Designing a nanobody against a bacterial glutaredoxin-related protein

The target was a glutaredoxin-related protein from bacteria, and the binder was a nanobody of 122 residues.

Target sequence: MIRIYGMSTCPDCMSVEEQVKGDSRYEVIDIGEHIRNLKEFMHLRDQSPVFDEAKRSGAVGIPCFVLEDGTVTLNPEDAGLHARPEEEGPSCSLDGKGC

Starting nanobody: QVQLQESGGGSVQPGGSLTLSCAASGYTDSITFMGWFRQAPGKENEGVAAILISTGKITYADSVKGRFTISRDNAKDTVYLRMNSLKPEDTAIYYCASFVLPAGSSSMMAYWGQGTQVTVSS

Structure prediction before any mutation:
Amino acid sequence: MIRIYGMSTCPDCMSVEEQVKGDSRYEVIDIGEHIRNLKEFMHLRDQSPVFDEAKRSGAVGIPCFVLEDGTVTLNPEDAGLHARPEEEGPSCSLDGKGC
Amino acid sequence: QVQLQESGGGSVQPGGSLTLSCAASGYTDSITFMGWFRQAPGKENEGVAAILISTGKITYADSVKGRFTISRDNAKDTVYLRMNSLKPEDTAIYYCASFVLPAGSSSMMAYWGQGTQVTVSS
Repeated sequence: MIRIYGMSTCPDCMSVEEQVKGDSRYEVIDIGEHIRNLKEFMHLRDQSPVFDEAKRSGAVGIPCFVLEDGTVTLNPEDAGLHARPEEEGPSCSLDGKGC
Repeated sequence: QVQLQESGGGSVQPGGSLTLSCAASGYTDSITFMGWFRQAPGKENEGVAAILISTGKITYADSVKGRFTISRDNAKDTVYLRMNSLKPEDTAIYYCASFVLPAGSSSMMAYWGQGTQVTVSS
């Protein structure tokens, strides 16, 4: 069972939650729903070097994936999922060109 | 940037009460979570109480349930931790934390206060 730590207010977390809906290979753990879940996540965050960049930038580091072999990763592709699609439209300039 | 300022720490006797406050300032409109953590000497950082701002859901650690109450004022920028029936085991540095999703961002950001000392001793 692959564990997914996230929050319902996080767009990237909502994306992976939708991808795994009804899939018993995955368990979604909402760190905002119970302090126990948050404690588990914070322990992972304190112990794993995959969070080093998140810590430097001030990011929480969610969604976070714990694979069946215990591997901790922040990359949904490592868990057989895909990242939330970025806005595909060209970046709108101040004048709106390129949309 | 969100800045968090804790206050209300101090020393009390067992059975006493304290109320901690955490005032958030800066870009506070995107705060999604506010909570209290504590760390005693030689112990892991422990979540104490939290509010998920989007739903109003409140959660407590089992060790403080029934004794501590987290609340938030109407301005949504300050949370309080009312601590009753304090025990020596509650002695720790208490930290306020806030999770923020900036507008147009997919990265949830974490901001921490500097901590406030609570000491419970006879």

The site on the target combined loop residues, including Met7, Thr9, Gly32 to His34 and Gly58 to Val60, with helical ones, including Pro11, Asp12, Ile35, Leu38 and Met42. Residues are numbered sequentially along each chain, without an antibody numbering scheme. All structures and binding outcomes here were predicted by computer, and none was measured. Each design was made from the best one so far, called the template.

The first design put arginine in place of the nanobody's Phe33, a CDR1 residue resting against the target's Met7 and Leu38. Against the template, predicted binding was weaker. No reliable pose emerged, but a charge probably suited these nonpolar neighbours poorly.

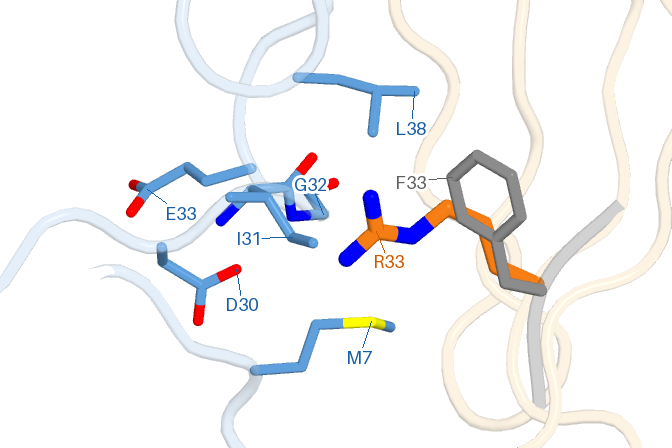
Arginine (orange) in place of Phe33 (gray), overlaid on the template's pose near target Met7 and Leu38 (blue). These views use one predicted model apiece and draw its polar contacts as dashes; only those that persist from model to model count as bonds in the text.

Next came tryptophan in place of Phe99, in CDR3, whose ring touched the target's Met7, Leu38 and Val60. Relative to the template, predicted affinity was lowered. The binder could not be placed with confidence; perhaps the larger ring did not fit.

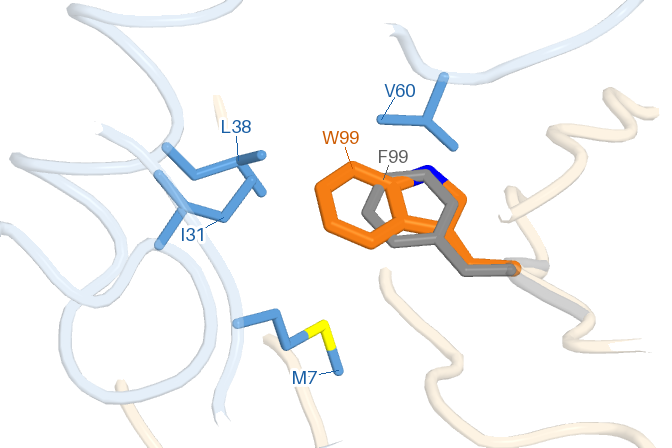
Tryptophan in place of Phe99, with target Met7, Leu38 and Val60.

Isoleucine was then put in place of both Phe33 and Met108. The former met target Met7 and Leu38; the latter, in CDR3, touched target Thr9, Cys10, Val60 and Ile62 and shared a backbone hydrogen bond with Val60. The predicted advantage went to the template. Without a dependable pose, the loss could not be traced to either edit.

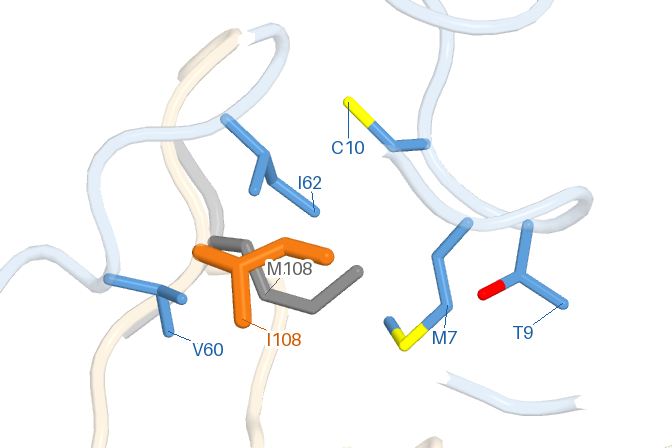
Isoleucine in place of Met108, with target Cys10, Val60 and Ile62.

Another design had lysine in place of CDR2's Leu52, which grazed target Met7 and Gly32, and valine in place of Phe99, beside target Met7, Leu38 and Val60. It was expected to bind more weakly than the template. Its pose was uncertain, and either the added charge or the lost ring might have been responsible.

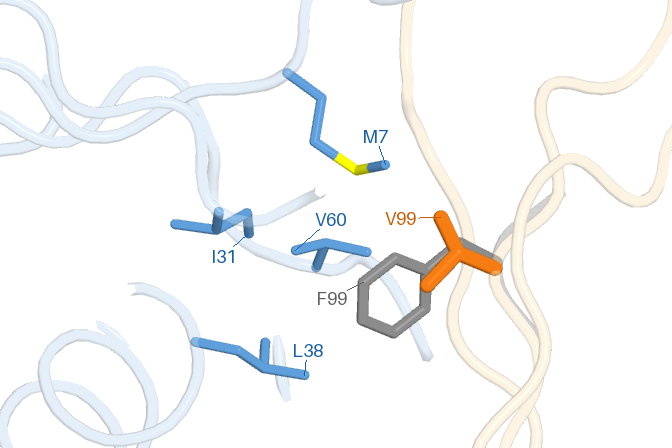
Valine in place of Phe99, with target Met7, Leu38 and Val60.

Leucine in place of Phe99 was tried alone at the same nonpolar patch. Predicted binding went down. No trustworthy contacts were available, but the result suggested that hydrophobicity alone could not replace the flat ring.

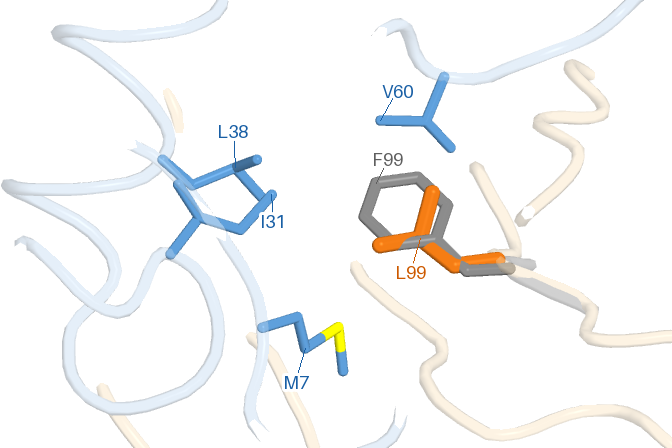
Leucine in place of Phe99, with target Met7, Leu38 and Val60.

Alanine in place of Thr59 changed a CDR2 residue that lay against target His34 and Ile35 and hydrogen-bonded to the latter's backbone. Computed binding was weaker than the template's. The pose was unresolved, though losing threonine's hydroxyl was a plausible cause.

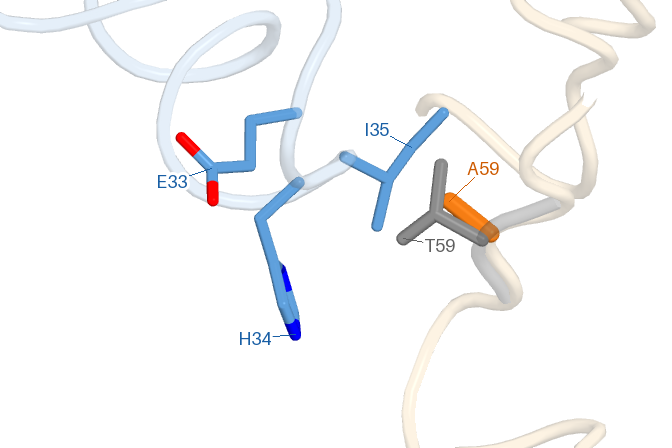
Alanine in place of Thr59, overlaid on the template's pose near target His34 and Ile35.

Three CDR3 edits came together: leucine in place of Met108, arginine in place of Met109 and isoleucine in place of Ala110. The old stretch ran along target Gly58, Ala59 and Val60, with backbone hydrogen bonds to Gly58 and Val60. Predicted affinity was raised, and this design became the template.

Both backbone bonds survived. Leu108 touched target Met7, Cys10 and Val60, Arg109 hydrogen-bonded to the backbone of target Ser57, and Ile110 added packing against Val60. The binder's Ser106 also gained contact with target Pro11 and hydrogen bonds to Asp12. Fuller cover of Val60 and the new polar links may have helped, although no edit could be credited separately.

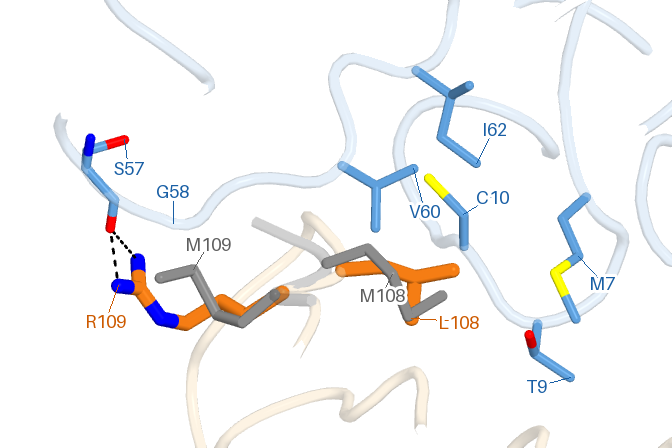
Leucine in place of Met108 and arginine in place of Met109, with target Met7, Ser57 and Val60.

In CDR1, glutamine in place of Thr32, which touched target Thr9, came with valine in place of Met34, which had no steady target contact. The predicted advantage went to the variant, and both edits were kept. Gln32 still touched Thr9 and Val34 made no steady contact, so the contacts did not explain the gain.

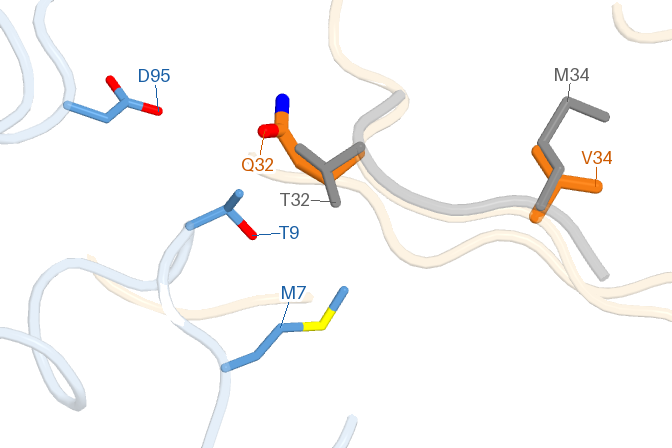
Glutamine in place of Thr32 and valine in place of Met34, with target Met7 and Thr9.

Glutamate in place of Phe99 and aspartate in place of Ile110 changed two side chains that leaned on target Val60. This design was expected to bind far more weakly than the template. It had no reliable pose. Carboxylates are costly to remove from water, and this nonpolar patch probably offered little in return.

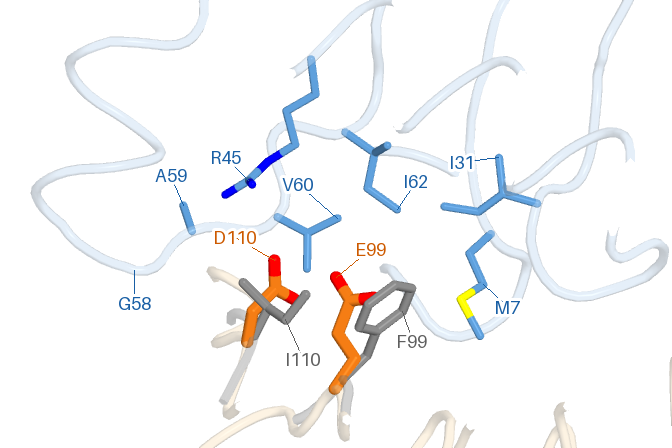
Glutamate in place of Phe99 and aspartate in place of Ile110, overlaid on the template's pose near target Gly58 and Val60.

The next design had methionine in place of both Ser54 and Phe99, and tyrosine in place of Leu101. Ser54, in CDR2, had brushed target Thr9, Phe99 had covered the nonpolar patch, and Leu101, in CDR3, had rested on target Pro11. Predicted binding went sharply down. The pose was too uncertain to interpret, leaving the lost Phe99 ring as one suspect among several.

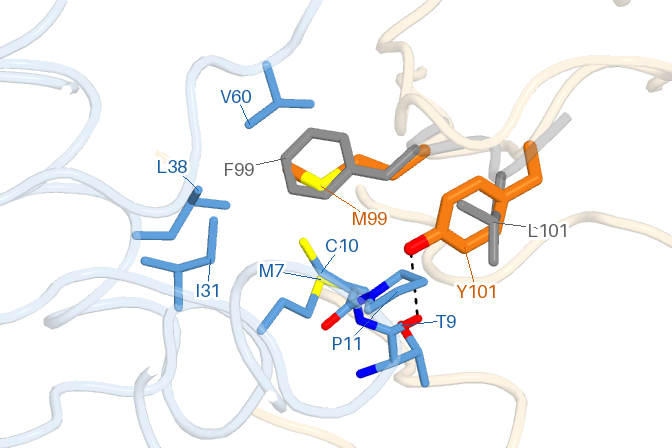
Methionine in place of Phe99 and tyrosine in place of Leu101, with target Pro11, Leu38 and Val60.

Isoleucine in place of Leu52, which skimmed target Met7, Thr9 and Gly32, was paired with proline in place of Leu108, which touched target Met7, Cys10 and Val60. Against the template, modelled binding was far weaker. Ile52 settled on Gly32, while Pro108 kept a backbone bond to Val60 but traded Met7 for target Ile62. The binder's Ser106 lost its backbone bond to target Asp12, so proline's rigid ring may have distorted CDR3, though that edit was not isolated.

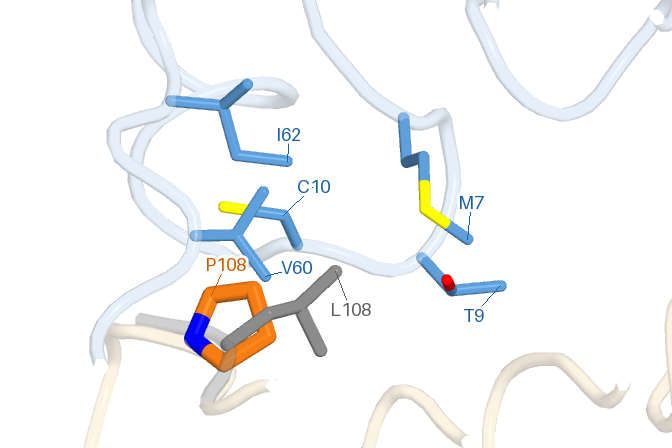
Proline in place of Leu108, with target Met7, Cys10, Val60 and Ile62.

In CDR2, leucine was put in place of both Ala50, which lightly touched target Ile35, and Lys57, which formed a salt bridge with target Glu33. Predicted affinity was about unchanged, and the template stayed. Leu50 reached target Gly32, Ile35 and Leu38, while Leu57 touched Glu33 without the charge pairing. Added packing may have offset the lost salt bridge.

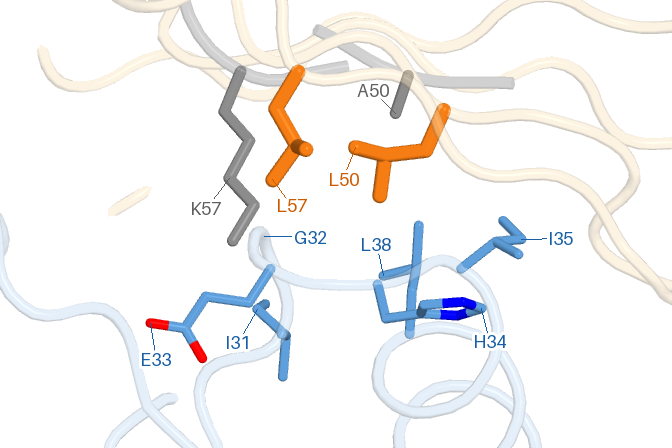
Leucine in place of Ala50 and Lys57, with target Glu33, Ile35 and Leu38.

Methionine in place of Phe99, over the nonpolar patch, was combined with asparagine in place of Ser106, the partner of target Pro11 and Asp12. The template held the predicted advantage. Asn106 kept the backbone bond to Asp12, lost the other, and gained one to target Arg84. Met99 retained only target Val60, and giving up Met7 and Leu38 may have outweighed any polar gains.

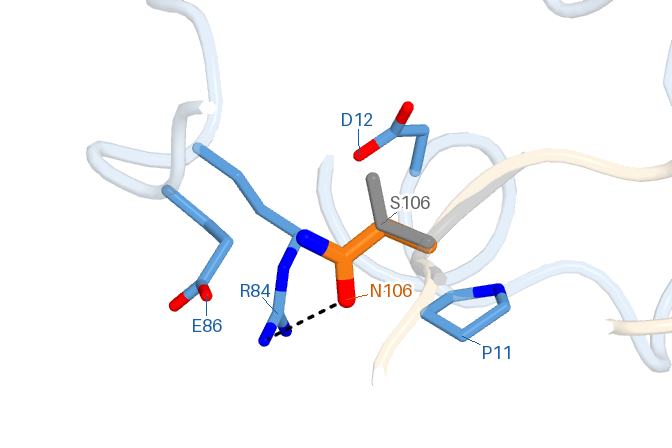
Asparagine in place of Ser106, with target Pro11, Asp12 and Arg84.

Methionine in place of Phe33, which by then touched target Met7, Gly32 and Leu38, came with alanine in place of Ile58, a CDR2 residue without steady target contact. This design was expected to bind more tightly, and it became the template. Met33 kept the same partners. Elsewhere, the binder's Phe37 reached target Met42, Leu52 closed on target Gly32, and Lys57 bonded to the backbone of target Glu33. A flexible nonpolar chain may have let the surfaces settle together, but Ala58 could also have contributed.

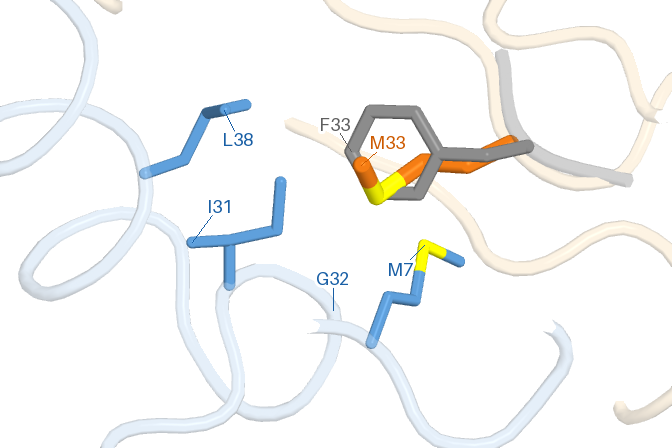
Methionine in place of Phe33, with target Met7, Gly32 and Leu38.

Proline in place of Thr59 altered the residue hydrogen-bonded to the backbone of target Ile35. Computed binding fell steeply. Pro59 touched target His34 and Ile35 without that bond, and the binder's Lys57 lost its bond to the backbone of target Glu33. As with alanine, the missing hydroxyl probably mattered, and proline may also have strained the nearby backbone.

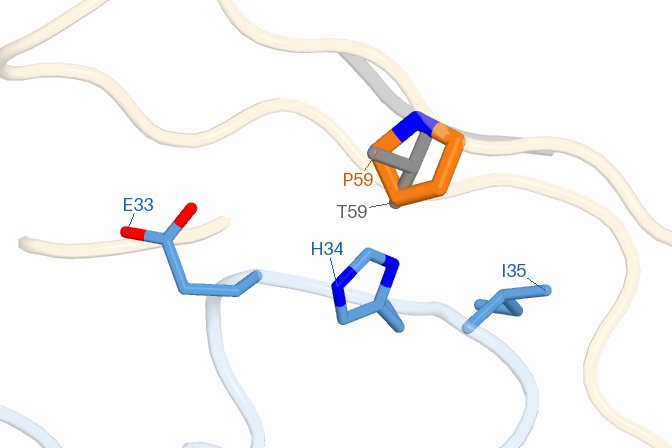
Proline in place of Thr59, with target Glu33, His34 and Ile35.

Leucine in place of Phe99, now against target Leu38 and Val60, returned alongside glycine in place of CDR3's Ser105, which grazed target Pro11. Predicted binding was weaker than the template's. Gly105 remained peripheral, and Leu99 only brushed the patch. Looser packing seemed the likely reason, in agreement with the earlier leucine design.

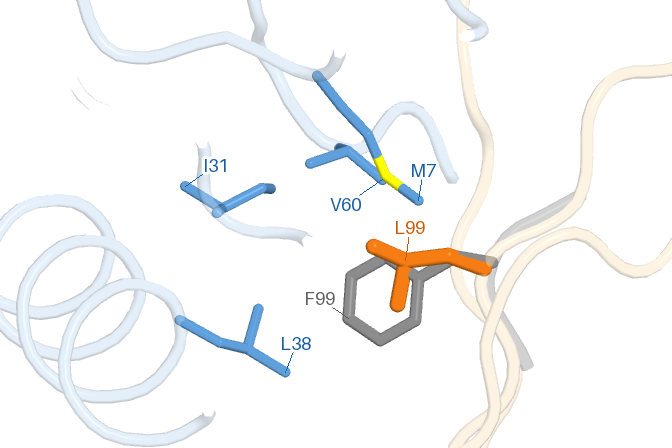
Leucine in place of Phe99, with target Ile31, Leu38 and Val60.

Glycine in place of Ser106 removed the side chain from a residue that touched target Pro11 and hydrogen-bonded to Asp12. Relative to the template, predicted affinity was raised, and the edit was carried forward. Gly106 kept only the backbone bond to Asp12, while its neighbour Ser107 gained a bond to the backbone of target Ile62. Glycine's wider range of backbone angles may have allowed a better loop fit.

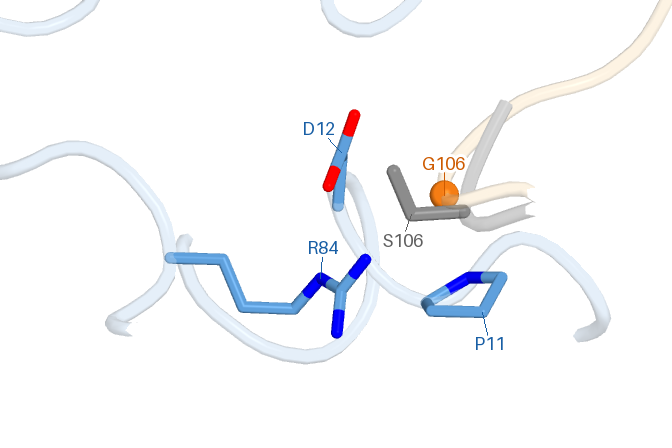
Glycine in place of Ser106, with target Pro11, Asp12 and Arg84.

Asparagine in place of Ser105 changed a residue in only glancing contact with target Pro11. The predicted advantage went to the template by a wide margin. Asn105 made no steady contact, and the bonds from Gly106 to target Asp12, Ser107 to target Ile62 and Lys57 to the backbone of target Glu33 disappeared. The effect was probably indirect, through the shape of CDR3.

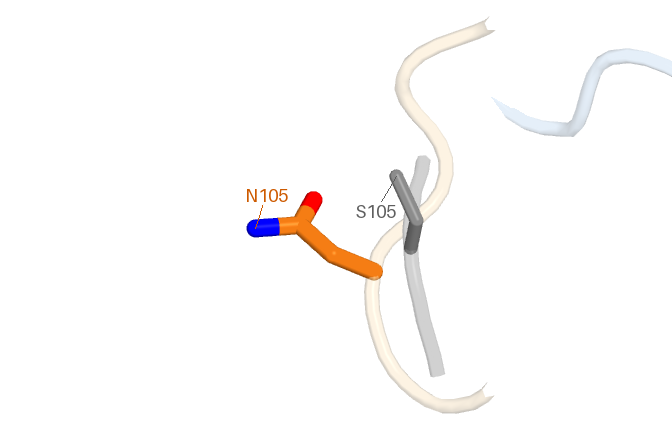
Asparagine in place of Ser105, with no target residue near enough to draw.

Threonine in place of Leu101, methionine in place of Ser105 and valine in place of Ile110 were tried together. Leu101 had rested on target Pro11, Ser105 had skimmed it, and Ile110 had engaged target Gly58 and Val60. The design was expected to bind far more weakly. Val110 kept its contacts, but Thr101 and Met105 scarcely reached Pro11. Ser107's bond to target Ile62 was lost, as was a salt bridge from the binder's Glu46 to target Lys39. Poorer cover of Pro11 and a shifted loop were both plausible causes.

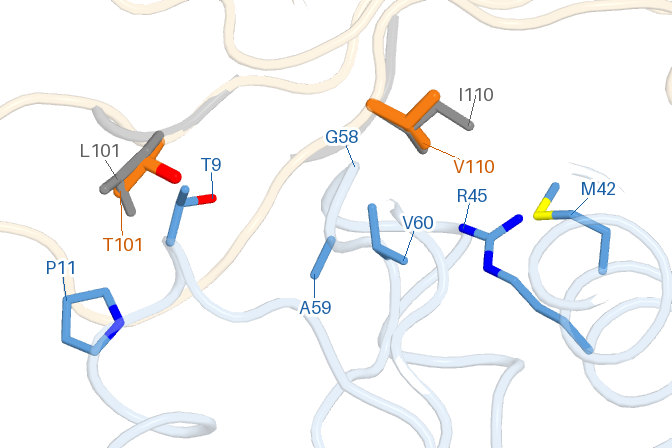
Valine in place of Ile110 and threonine in place of Leu101, with target Pro11, Gly58 and Val60.

The best design overall was the one that introduced Gly106. It also carried Gln32, Met33, Val34, Ala58, Leu108, Arg109 and Ile110, had a confidently modelled interface, and was predicted to bind far better than the starting nanobody.

Final nanobody: QVQLQESGGGSVQPGGSLTLSCAASGYTDSIQMVGWFRQAPGKENEGVAAILISTGKATYADSVKGRFTISRDNAKDTVYLRMNSLKPEDTAIYYCASFVLPAGSGSLRIYWGQGTQVTVSS

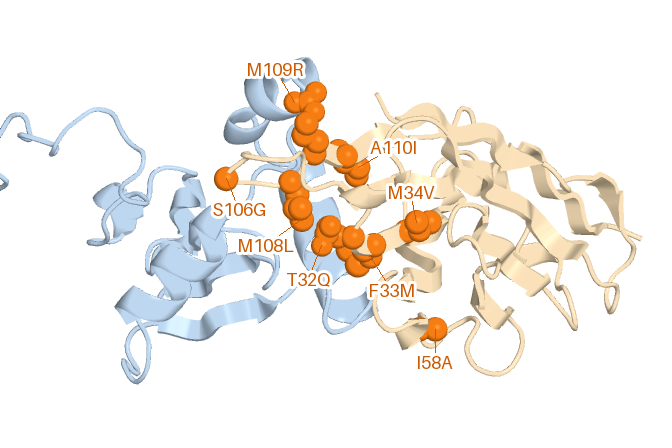
The final complex, with the target pale blue, the binder pale orange and side chains changed from the start as orange spheres.

Taken together, the predictions favored nonpolar cover of the target's Met7, Leu38 and Val60, supplied by the binder's Met33, Phe99, Leu108 and Ile110. Phenylalanine at 99 was the clearest preference, since every design that replaced it fared worse. Around this centre, Leu101 covered target Pro11, and the framework's Phe37 and Trp112 lay against target Met42.

The predictions also favored hydrogen bonds to the target's backbone, made by threonine at binder position 59 and by the stretch from 106 to 110, with glycine at 106 and arginine at 109. They disfavored designs with charge at binder positions 33, 99 or 110, proline at 59 or 108, or a replacement for Leu101. They also favored leaving the binder's Ser105 alone, even though it hardly touched the target.